Self-test: a nanobody against a helix-turn-helix protein

The target is a helix-turn-helix protein from Oscillospiraceae, and the stretch used here may be just one domain of it: MVKILLKKVRWEKNWTVTKVSVMSGVSHSMISDIENEKAVPTINVLCAIARGLQVPVTDLFIDTNGIQGSTKTNVDQI
The binder is a nanobody of 114 residues, which starts out as: QVQLQESGGGLVQAGGSLRLSCAASGSSISNKDAGWYRQAPGKQREFVAISWDGKTAYAGSVKGRFTISRDNAKNTVYLQMNSLEPEDTAVYYCNVREGDKSYWGQGTQVTVSA

Structure prediction before any mutation:
């Protein structure tokens, strides 16, 4: 599962939604919807927001399931 | 697709007023962010004002002197500029945003003489 960290990063920088919108070119409604989990951003949208925030796009998400391996099936056969 | 046409620029004396208009076509702007940016010669384009969802925000340098408004029936956004100063001299651009899409007008020149 991928979690979006936009609200966390914005608050750490002490930025308003308006400042993110102005700096990123992304509409207020889309930023609000992403932060409130009403919309899932495309990669293009997340990259635009990252450029506006002046952070790497990888700061704006985390994959909580991407590290767990499986030992029962495909991995053991290789 | 949104197409934008600015008008209302011109030459005005310091302390004067001017009203800019931005007529939009192609789709309604009523549910989109709409705003104004400006660029003086040799400078980067800077934020002036933005309107969204019945709310507004302004750059600190224009707050209290400039007012953004809309007329949804005319699909038009306005910038009322009062107490103009020579430092307000720039090309003013209308901007509309929908998601990550950004639409720009061609700009209108505002020149404020001392």
């Amino acid at each position: 599962m991928v979690k979006i960290l936009l609200k966390k990063v914005r608050w750490e920088k002490n930025w308003t939604v308006t400042k993110v919108s102005v700096m990123s070119g992304v509409s207020h409604s889309m930023i609000s919807d992403i932060e409130n989990e009403k919309a899932v951003p495309t990669i293009n949208v997340l990259c635009a927001i990252a450029r506006g925030l002046q952070v790497p796009v990888t700061d704006l998400f985390i994959d909580t399931n991407g590290i767990q391996g499986s030992t029962k099936t495909n991995v053991d056969q290789i | 697709q949104v197409q934008l046409q600015e008008s209302g620029g011109g030459l005005v004396q310091a302390g004067g007023s001017l009203r800019l208009s931005c007529a939009a076509s192609g789709s309604s702007i009523s549910n989109k962010d709409a705003g104004w940016y400006r660029q003086a010669p040799g400078k980067q384009r800077e934020f002036v004002a933005i309107s969204w969802d019945g709310k507004t925000a302004y750059a600190g340098s224009v707050k209290g002197r400039f007012t953004i408004s809309r007329d949804n029936a005319k699909n038009t956004v306005y910038l009322q500029m009062n107490s103009l100063e020579p430092e307000d001299t720039a090309v003013y651009y209308c901007n509309v945003r929908e998601g990550d899409k950004s639409y720009w007008g061609q700009g209108t020149q505002v020149t404020v003489s001392a």

Residues are counted in order along each chain, not by an antibody numbering scheme. Both the structures and the outcomes below are computed, not measured: they are what a structure prediction model expects, and real binding may differ.

The site on the target combines helix residues (Thr18, Ser21, Val22, His28, Ser29, Met30, Asp33, Val45) with loop residues (Gly25, Val26, Ser27, Ala39). In the starting model, the binder's Asp33, in CDR1, hydrogen-bonds to target Ser21 and His28 and lies against Ser27 and His28. From CDR2, Ile50 and Trp52 cover His28, while framework Phe47 sits on Val22. In CDR3, Arg97 hydrogen-bonds to the backbone of Ser21 and Val22, Gly99 bonds to Ser27 through its own backbone, and Asp100 rests on Val45. Each mutant below is compared with the current lead, which at first is this starting design.

Quick sanity check on glutamine in place of Asp100, in the binder's CDR3: gain, loss, or wash? Loss, by prediction. Asp100 rests against target Val45, and so does Gln100, so the listed contacts don't explain the drop. The edit does remove a negative charge, but whether that matters is unclear. The starting design remains the current lead.

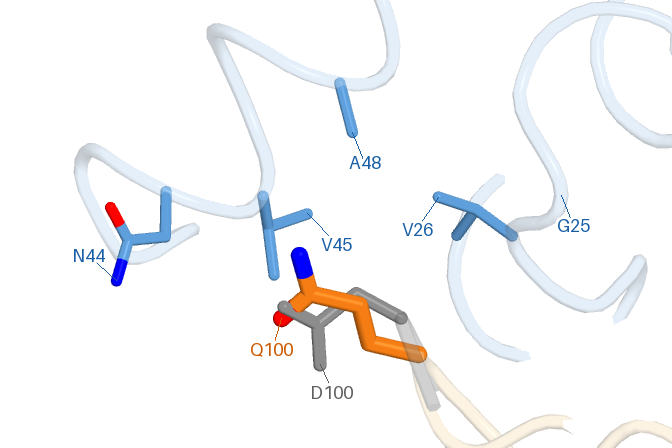
Glutamine in place of Asp100, with the old side chain in gray, the new one in orange and target residues, including Val45 and Val26, in blue. Here and below, any dashes link polar atoms that lie close in one sampled model; the text goes by what most predictions agree on, which may be fewer bonds.

Does the mutant with threonine in place of Asp33 and valine in place of Arg97 weaken or strengthen the association of the binder with the target? It is predicted to weaken it greatly. Asp33 bonds to Ser21 and His28, and Arg97 reaches the backbone of Ser21 and Val22 while lying against Gly25 and Ser27. With both edits, the model can't place the binder reliably. Two charged side chains are lost together, probably at a cost, but this mutant can't say which matters more. Neither edit is kept.

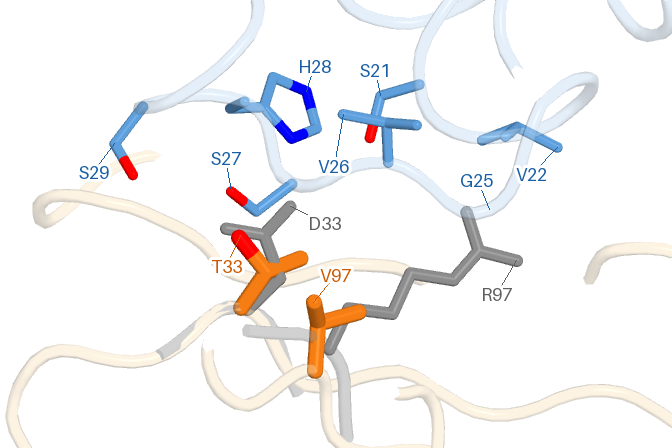
Threonine in place of Asp33 and valine in place of Arg97, laid onto the earlier design's pose, with target residues including Ser21, Val22, Ser27 and His28.

Classify the effect of serine in place of Lys101, in CDR3, on binding to the target as increased, decreased, or unchanged. Decreased, the model expects. Lys101 only grazes target Gly25, and Ser101 does the same, so the contacts give no reason for the loss. The lysine stays.

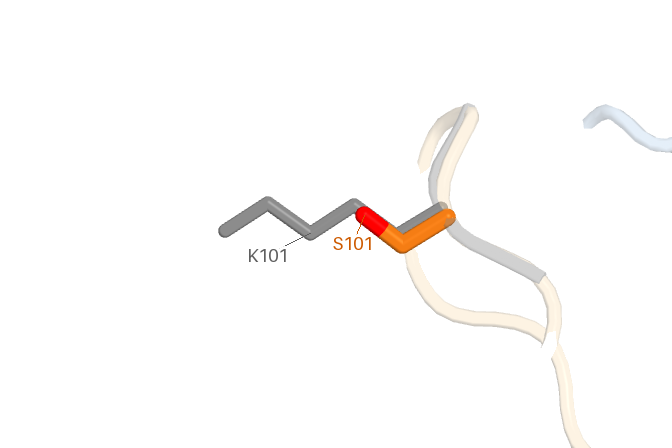
Serine in place of Lys101, with no target residue close enough to be drawn.

Is the mutant with proline in place of Arg97 and tyrosine in place of Gly99 harmful or helpful to the complex with the target? Harmful, and severely so in the prediction. Arg97 holds the backbone of Ser21 and Val22, and Gly99 bonds to Ser27 through its backbone. The new pair leaves no trustworthy placement. Proline can't supply arginine's charge or its hydrogen bonds, which may be part of the trouble, but tyrosine's share can't be separated out. Both edits are dropped.

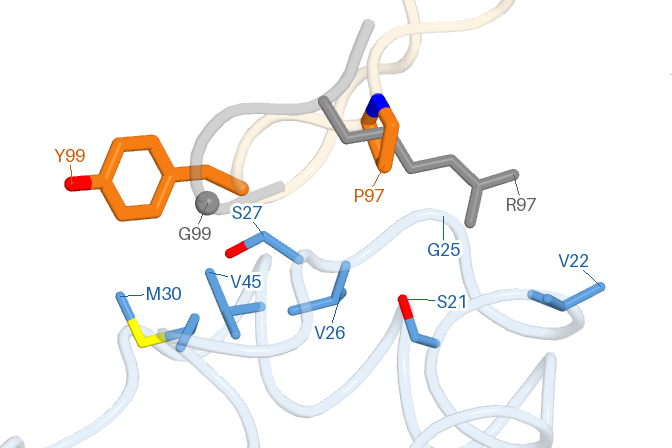
Proline in place of Arg97 and tyrosine in place of Gly99, with target residues including Ser21, Val22, Ser27 and Met30.

Quick sanity check on glutamine in place of Trp52 plus serine in place of Ala57, both in CDR2: gain, loss, or wash? A large predicted loss. Trp52 covers target His28, whereas Ala57 makes only slight contact with Thr18. In the mutant, the interface is no longer predicted with confidence. Giving up a broad aromatic surface beside His28 is a likely reason, though the two edits weren't tested apart. The current lead is unchanged.

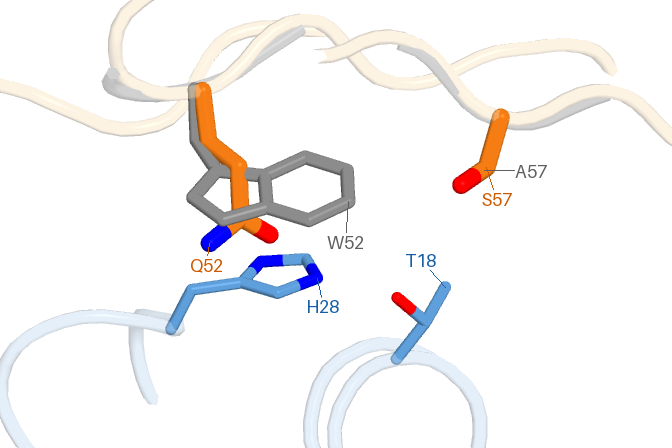
Glutamine in place of Trp52 and serine in place of Ala57, laid onto the earlier design's pose, with target residues Thr18 and His28.

Does the mutant with asparagine in place of Asp33 weaken or strengthen the association of the binder with the target? It weakens it greatly, according to the model. Asp33 bonds to Ser21 and His28, and with Asn33 the predicted complex becomes unreliable. Asparagine is nearly the same size but has no charge, so the negative charge itself probably matters here, perhaps because histidine can carry a positive one. Asp33 stays.

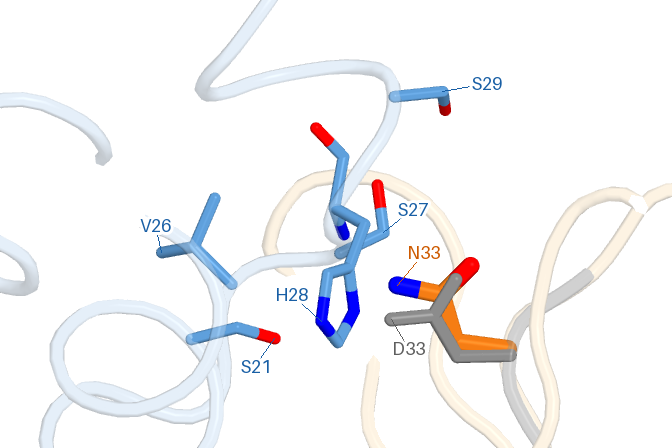
Asparagine in place of Asp33, laid onto the earlier design's pose, with target residues including Ser21, Ser27 and His28.

Classify the effect of lysine in place of Arg97 together with glutamine in place of Ser102, both in CDR3, on binding to the target as increased, decreased, or unchanged. Increased, by prediction. Lys97 still lies against Gly25 and Ser27 but loses arginine's bonds to the backbone of Ser21 and Val22. Ser102 has no steady contact, while Gln102 rests on Gly25. The longer side chain at 102 may make up for what is lost at 97, but the edits came as a pair, so neither can take the credit. Both are carried forward in the new current lead.

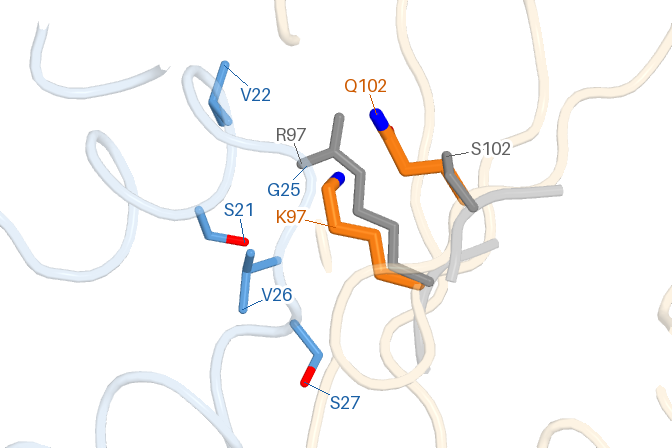
Lysine in place of Arg97 and glutamine in place of Ser102, with target residues including Ser21, Val22, Gly25 and Ser27.

Is asparagine in place of the new Gln102 harmful or helpful to the complex with the target? Neither; it is predicted to be roughly neutral. Gln102 rests on target Gly25, while Asn102 hydrogen-bonds to that residue's backbone. One contact seems to stand in for the other, as both side chains are polar amides. The glutamine is kept.

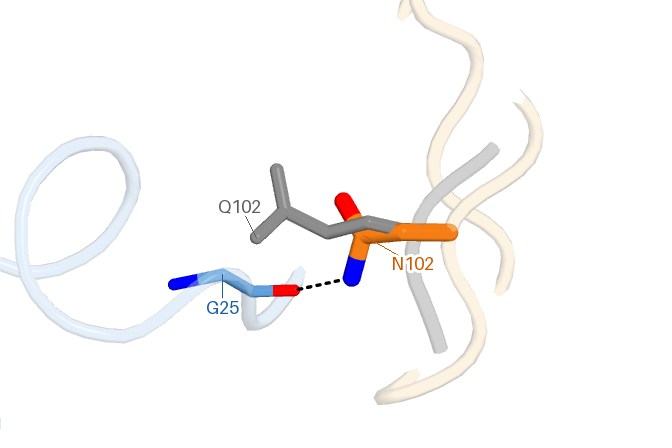
Asparagine in place of Gln102, with target residue Gly25.

Quick sanity check on serine in place of Asp100: gain, loss, or wash? A wash, in the model's estimate. Asp100 sits on Val45, while Ser100 makes only glancing contact with Gly25, Val26, Met30 and Val45. Serine also removes the negative charge, yet this mutant holds level, so lost charge alone doesn't explain the earlier drop with glutamine. The current lead keeps Asp100.

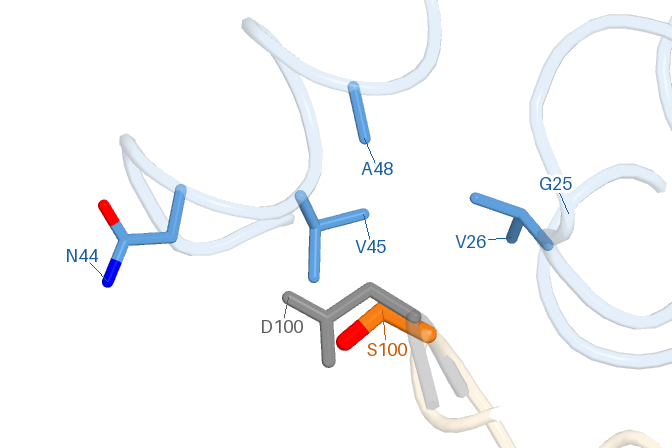
Serine in place of Asp100, with target residues including Gly25, Val26 and Val45.

Does the mutant with asparagine in place of Glu98, in CDR3, weaken or strengthen the association of the binder with the target? It is expected to do neither. Glu98 has no steady contact with the target, and neither does Asn98, which fits the flat result. Glu98 stays.

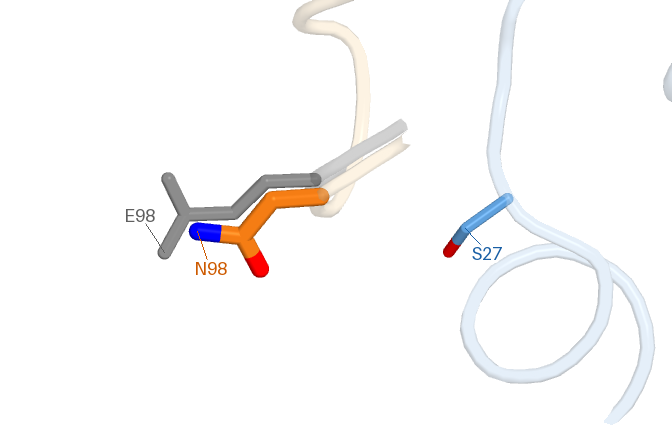
Asparagine in place of Glu98, with target residue Ser27.

Classify the effect of threonine in place of Gln102 on binding to the target as increased, decreased, or unchanged. Decreased, and by a wide margin in the prediction. Gln102 rests on Gly25; with Thr102, the model loses its confident placement. Threonine is shorter and lacks the amide that glutamine and asparagine share, which may be why it fares worse than either. Gln102 remains.

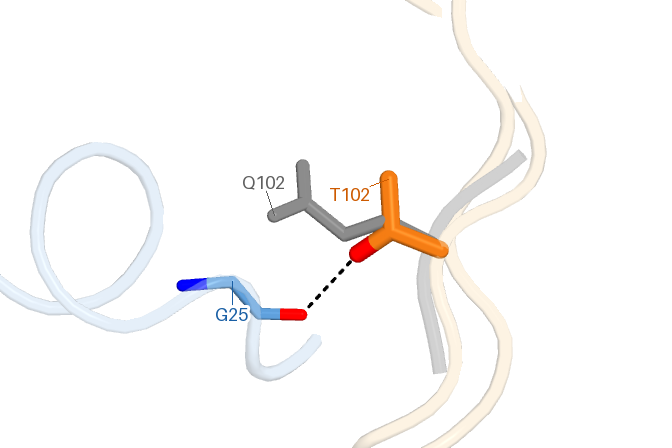
Threonine in place of Gln102, with target residue Gly25.

Is leucine in place of Asp33 harmful or helpful to the complex with the target? Harmful, with a large predicted drop. In the current lead, Asp33 lies against Ser27 and His28 and bonds to the backbone of His28. Leu33 leaves no dependable interface. Leucine has neither charge nor polarity to offer, so it probably can't replace those interactions. Asp33 stays once more.

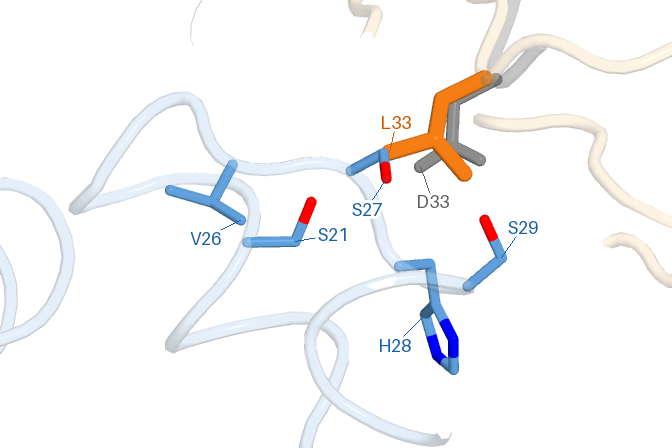
Leucine in place of Asp33, laid onto the earlier design's pose, with target residues including Ser21, Ser27 and His28.

Quick sanity check on arginine in place of Gly99, in CDR3: gain, loss, or wash? Gain, the model predicts. Gly99 bonds to Ser27 through its backbone, and Arg99 keeps those bonds. Its side chain adds a hydrogen bond to Ser29, contact with Met30 and a salt bridge with the target's own Asp33. A positive charge facing that acidic residue likely helps. Arg99 joins the current lead.

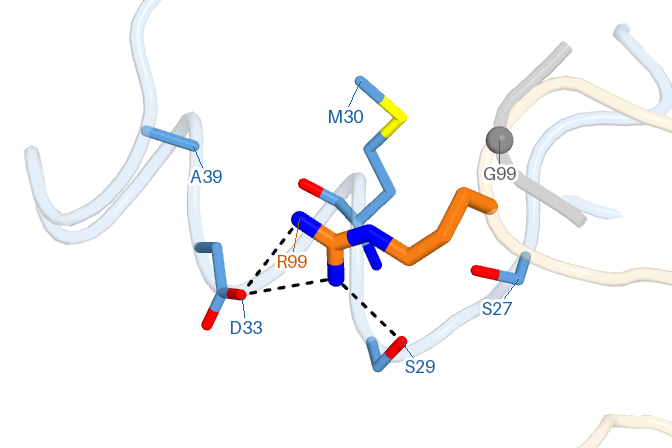
Arginine in place of Gly99, with target residues including Ser27, Ser29, Met30 and Asp33.

Does the mutant with valine in place of Arg99 weaken or strengthen the association of the binder with the target? It weakens it greatly, by prediction. Val99 keeps a backbone-to-backbone bond with Ser27 and touches Met30, but the bond to Ser29 and the salt bridge with target Asp33 are gone. Elsewhere, the binder's Ala57 settles against Thr18, which evidently doesn't compensate. An uncharged side chain probably suits this spot poorly. Arg99 is retained.

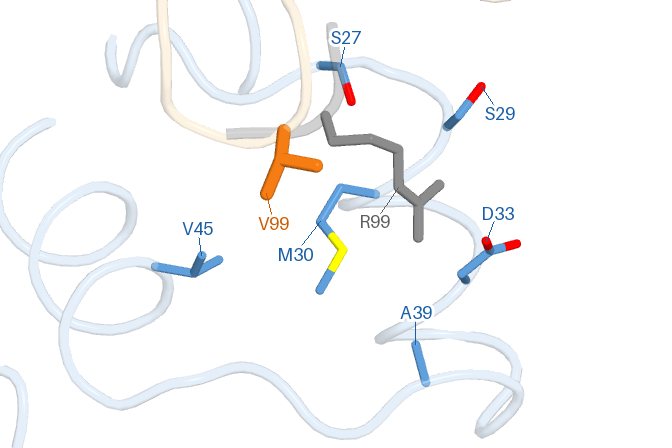
Valine in place of Arg99, with target residues including Ser27, Ser29, Met30 and Asp33.

Classify the effect of glutamate in place of Asp100 on binding to the target as increased, decreased, or unchanged. Increased, in the model's view. Both Asp100 and Glu100 rest on Val45, so the contacts don't account for the gain. Glutamate keeps the charge on a slightly longer side chain, but how that helps isn't visible. Glu100 enters the current lead.

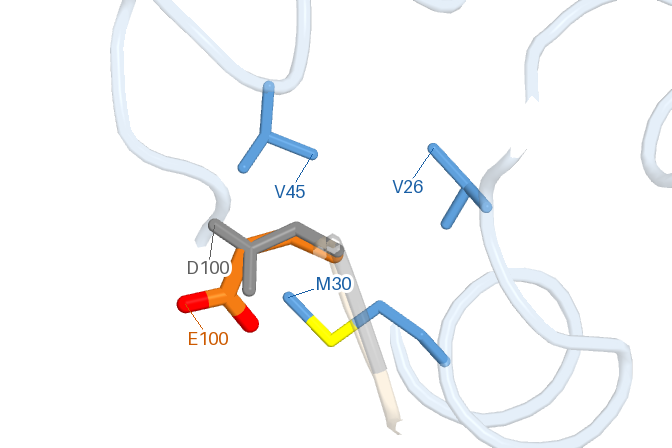
Glutamate in place of Asp100, with target residues Val26, Met30 and Val45.

Is threonine in place of Arg99 harmful or helpful to the complex with the target? Harmful, and the predicted loss is large. Arg99 bonds to Ser27 and Ser29, touches Met30 and pairs with target Asp33. Thr99 has no steady contact, and the whole binder moves to a different placement. Short and uncharged, threonine probably can't hold this corner. Arg99 stays.

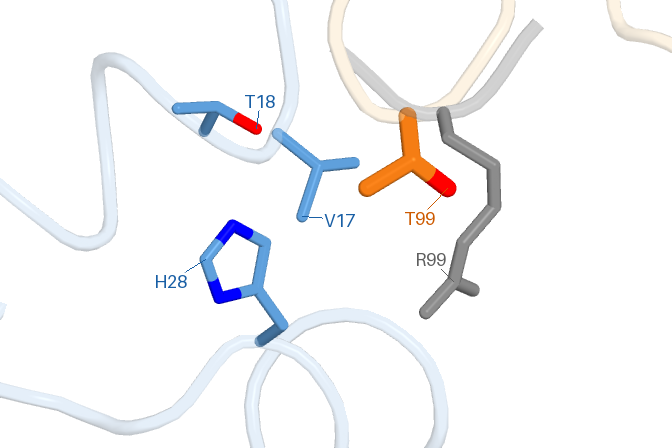
Threonine in place of Arg99, with the old binder laid onto the new pose and target residues Val17, Thr18 and His28.

Quick sanity check on lysine in place of Arg99 plus isoleucine in place of Ala57: gain, loss, or wash? A heavy loss, by prediction. Ile57 gains firmer contact with Thr18 than Ala57 had. Lys99 keeps the backbone bonds to Ser27 and the contact with Met30, but loses the bonds to Ser29 and the salt bridge with target Asp33. Lysine is positive too, so charge alone may not be enough, though Ile57 could share the blame. Neither edit is kept.

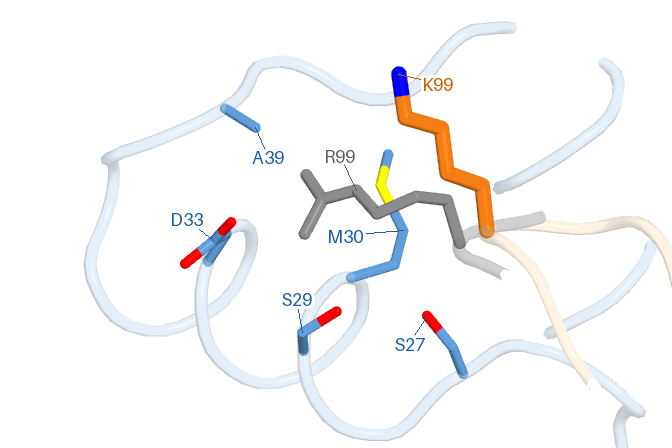
Lysine in place of Arg99 and isoleucine in place of Ala57, with target residues including Ser27, Ser29, Met30 and Asp33.

The best design overall therefore carries Lys97, Arg99, Glu100 and Gln102, and is predicted to bind far better than the starting design: QVQLQESGGGLVQAGGSLRLSCAASGSSISNKDAGWYRQAPGKQREFVAISWDGKTAYAGSVKGRFTISRDNAKNTVYLQMNSLEPEDTAVYYCNVKEREKQYWGQGTQVTVSA

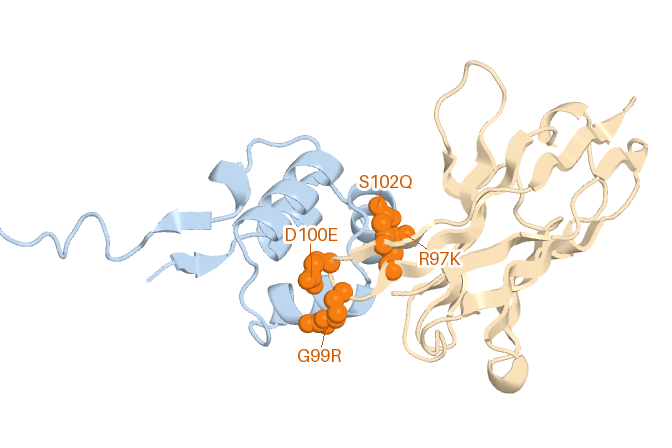
The whole final complex, with the target in pale blue, the binder in pale orange and the side chains that differ from the start as orange spheres.

So what does this target want from a binder? The predictions favor an acidic residue at binder position 33, facing Ser27 and His28; asparagine and leucine each fail there alone, and threonine fails alongside another edit. At 99 they favor arginine, which reaches Ser29, Met30 and the target's Asp33. Valine and threonine are poor replacements, and lysine looks poor too, though it was tried only with Ile57. At 102, a polar amide beside Gly25 does well and threonine does not. At 97, lysine works alongside Gln102, while valine and proline appear only in failed pairs.

An aromatic residue at 52, against His28, seems worth keeping, with the caution that its loss was tested only together with a change at 57. Position 100 favors glutamate, tolerates serine and did worse with glutamine, for reasons the contacts don't show. Lys101 is also better left alone, while 98 accepts asparagine without penalty. Above all, the predictions advise against removing the charge at 33 or 99.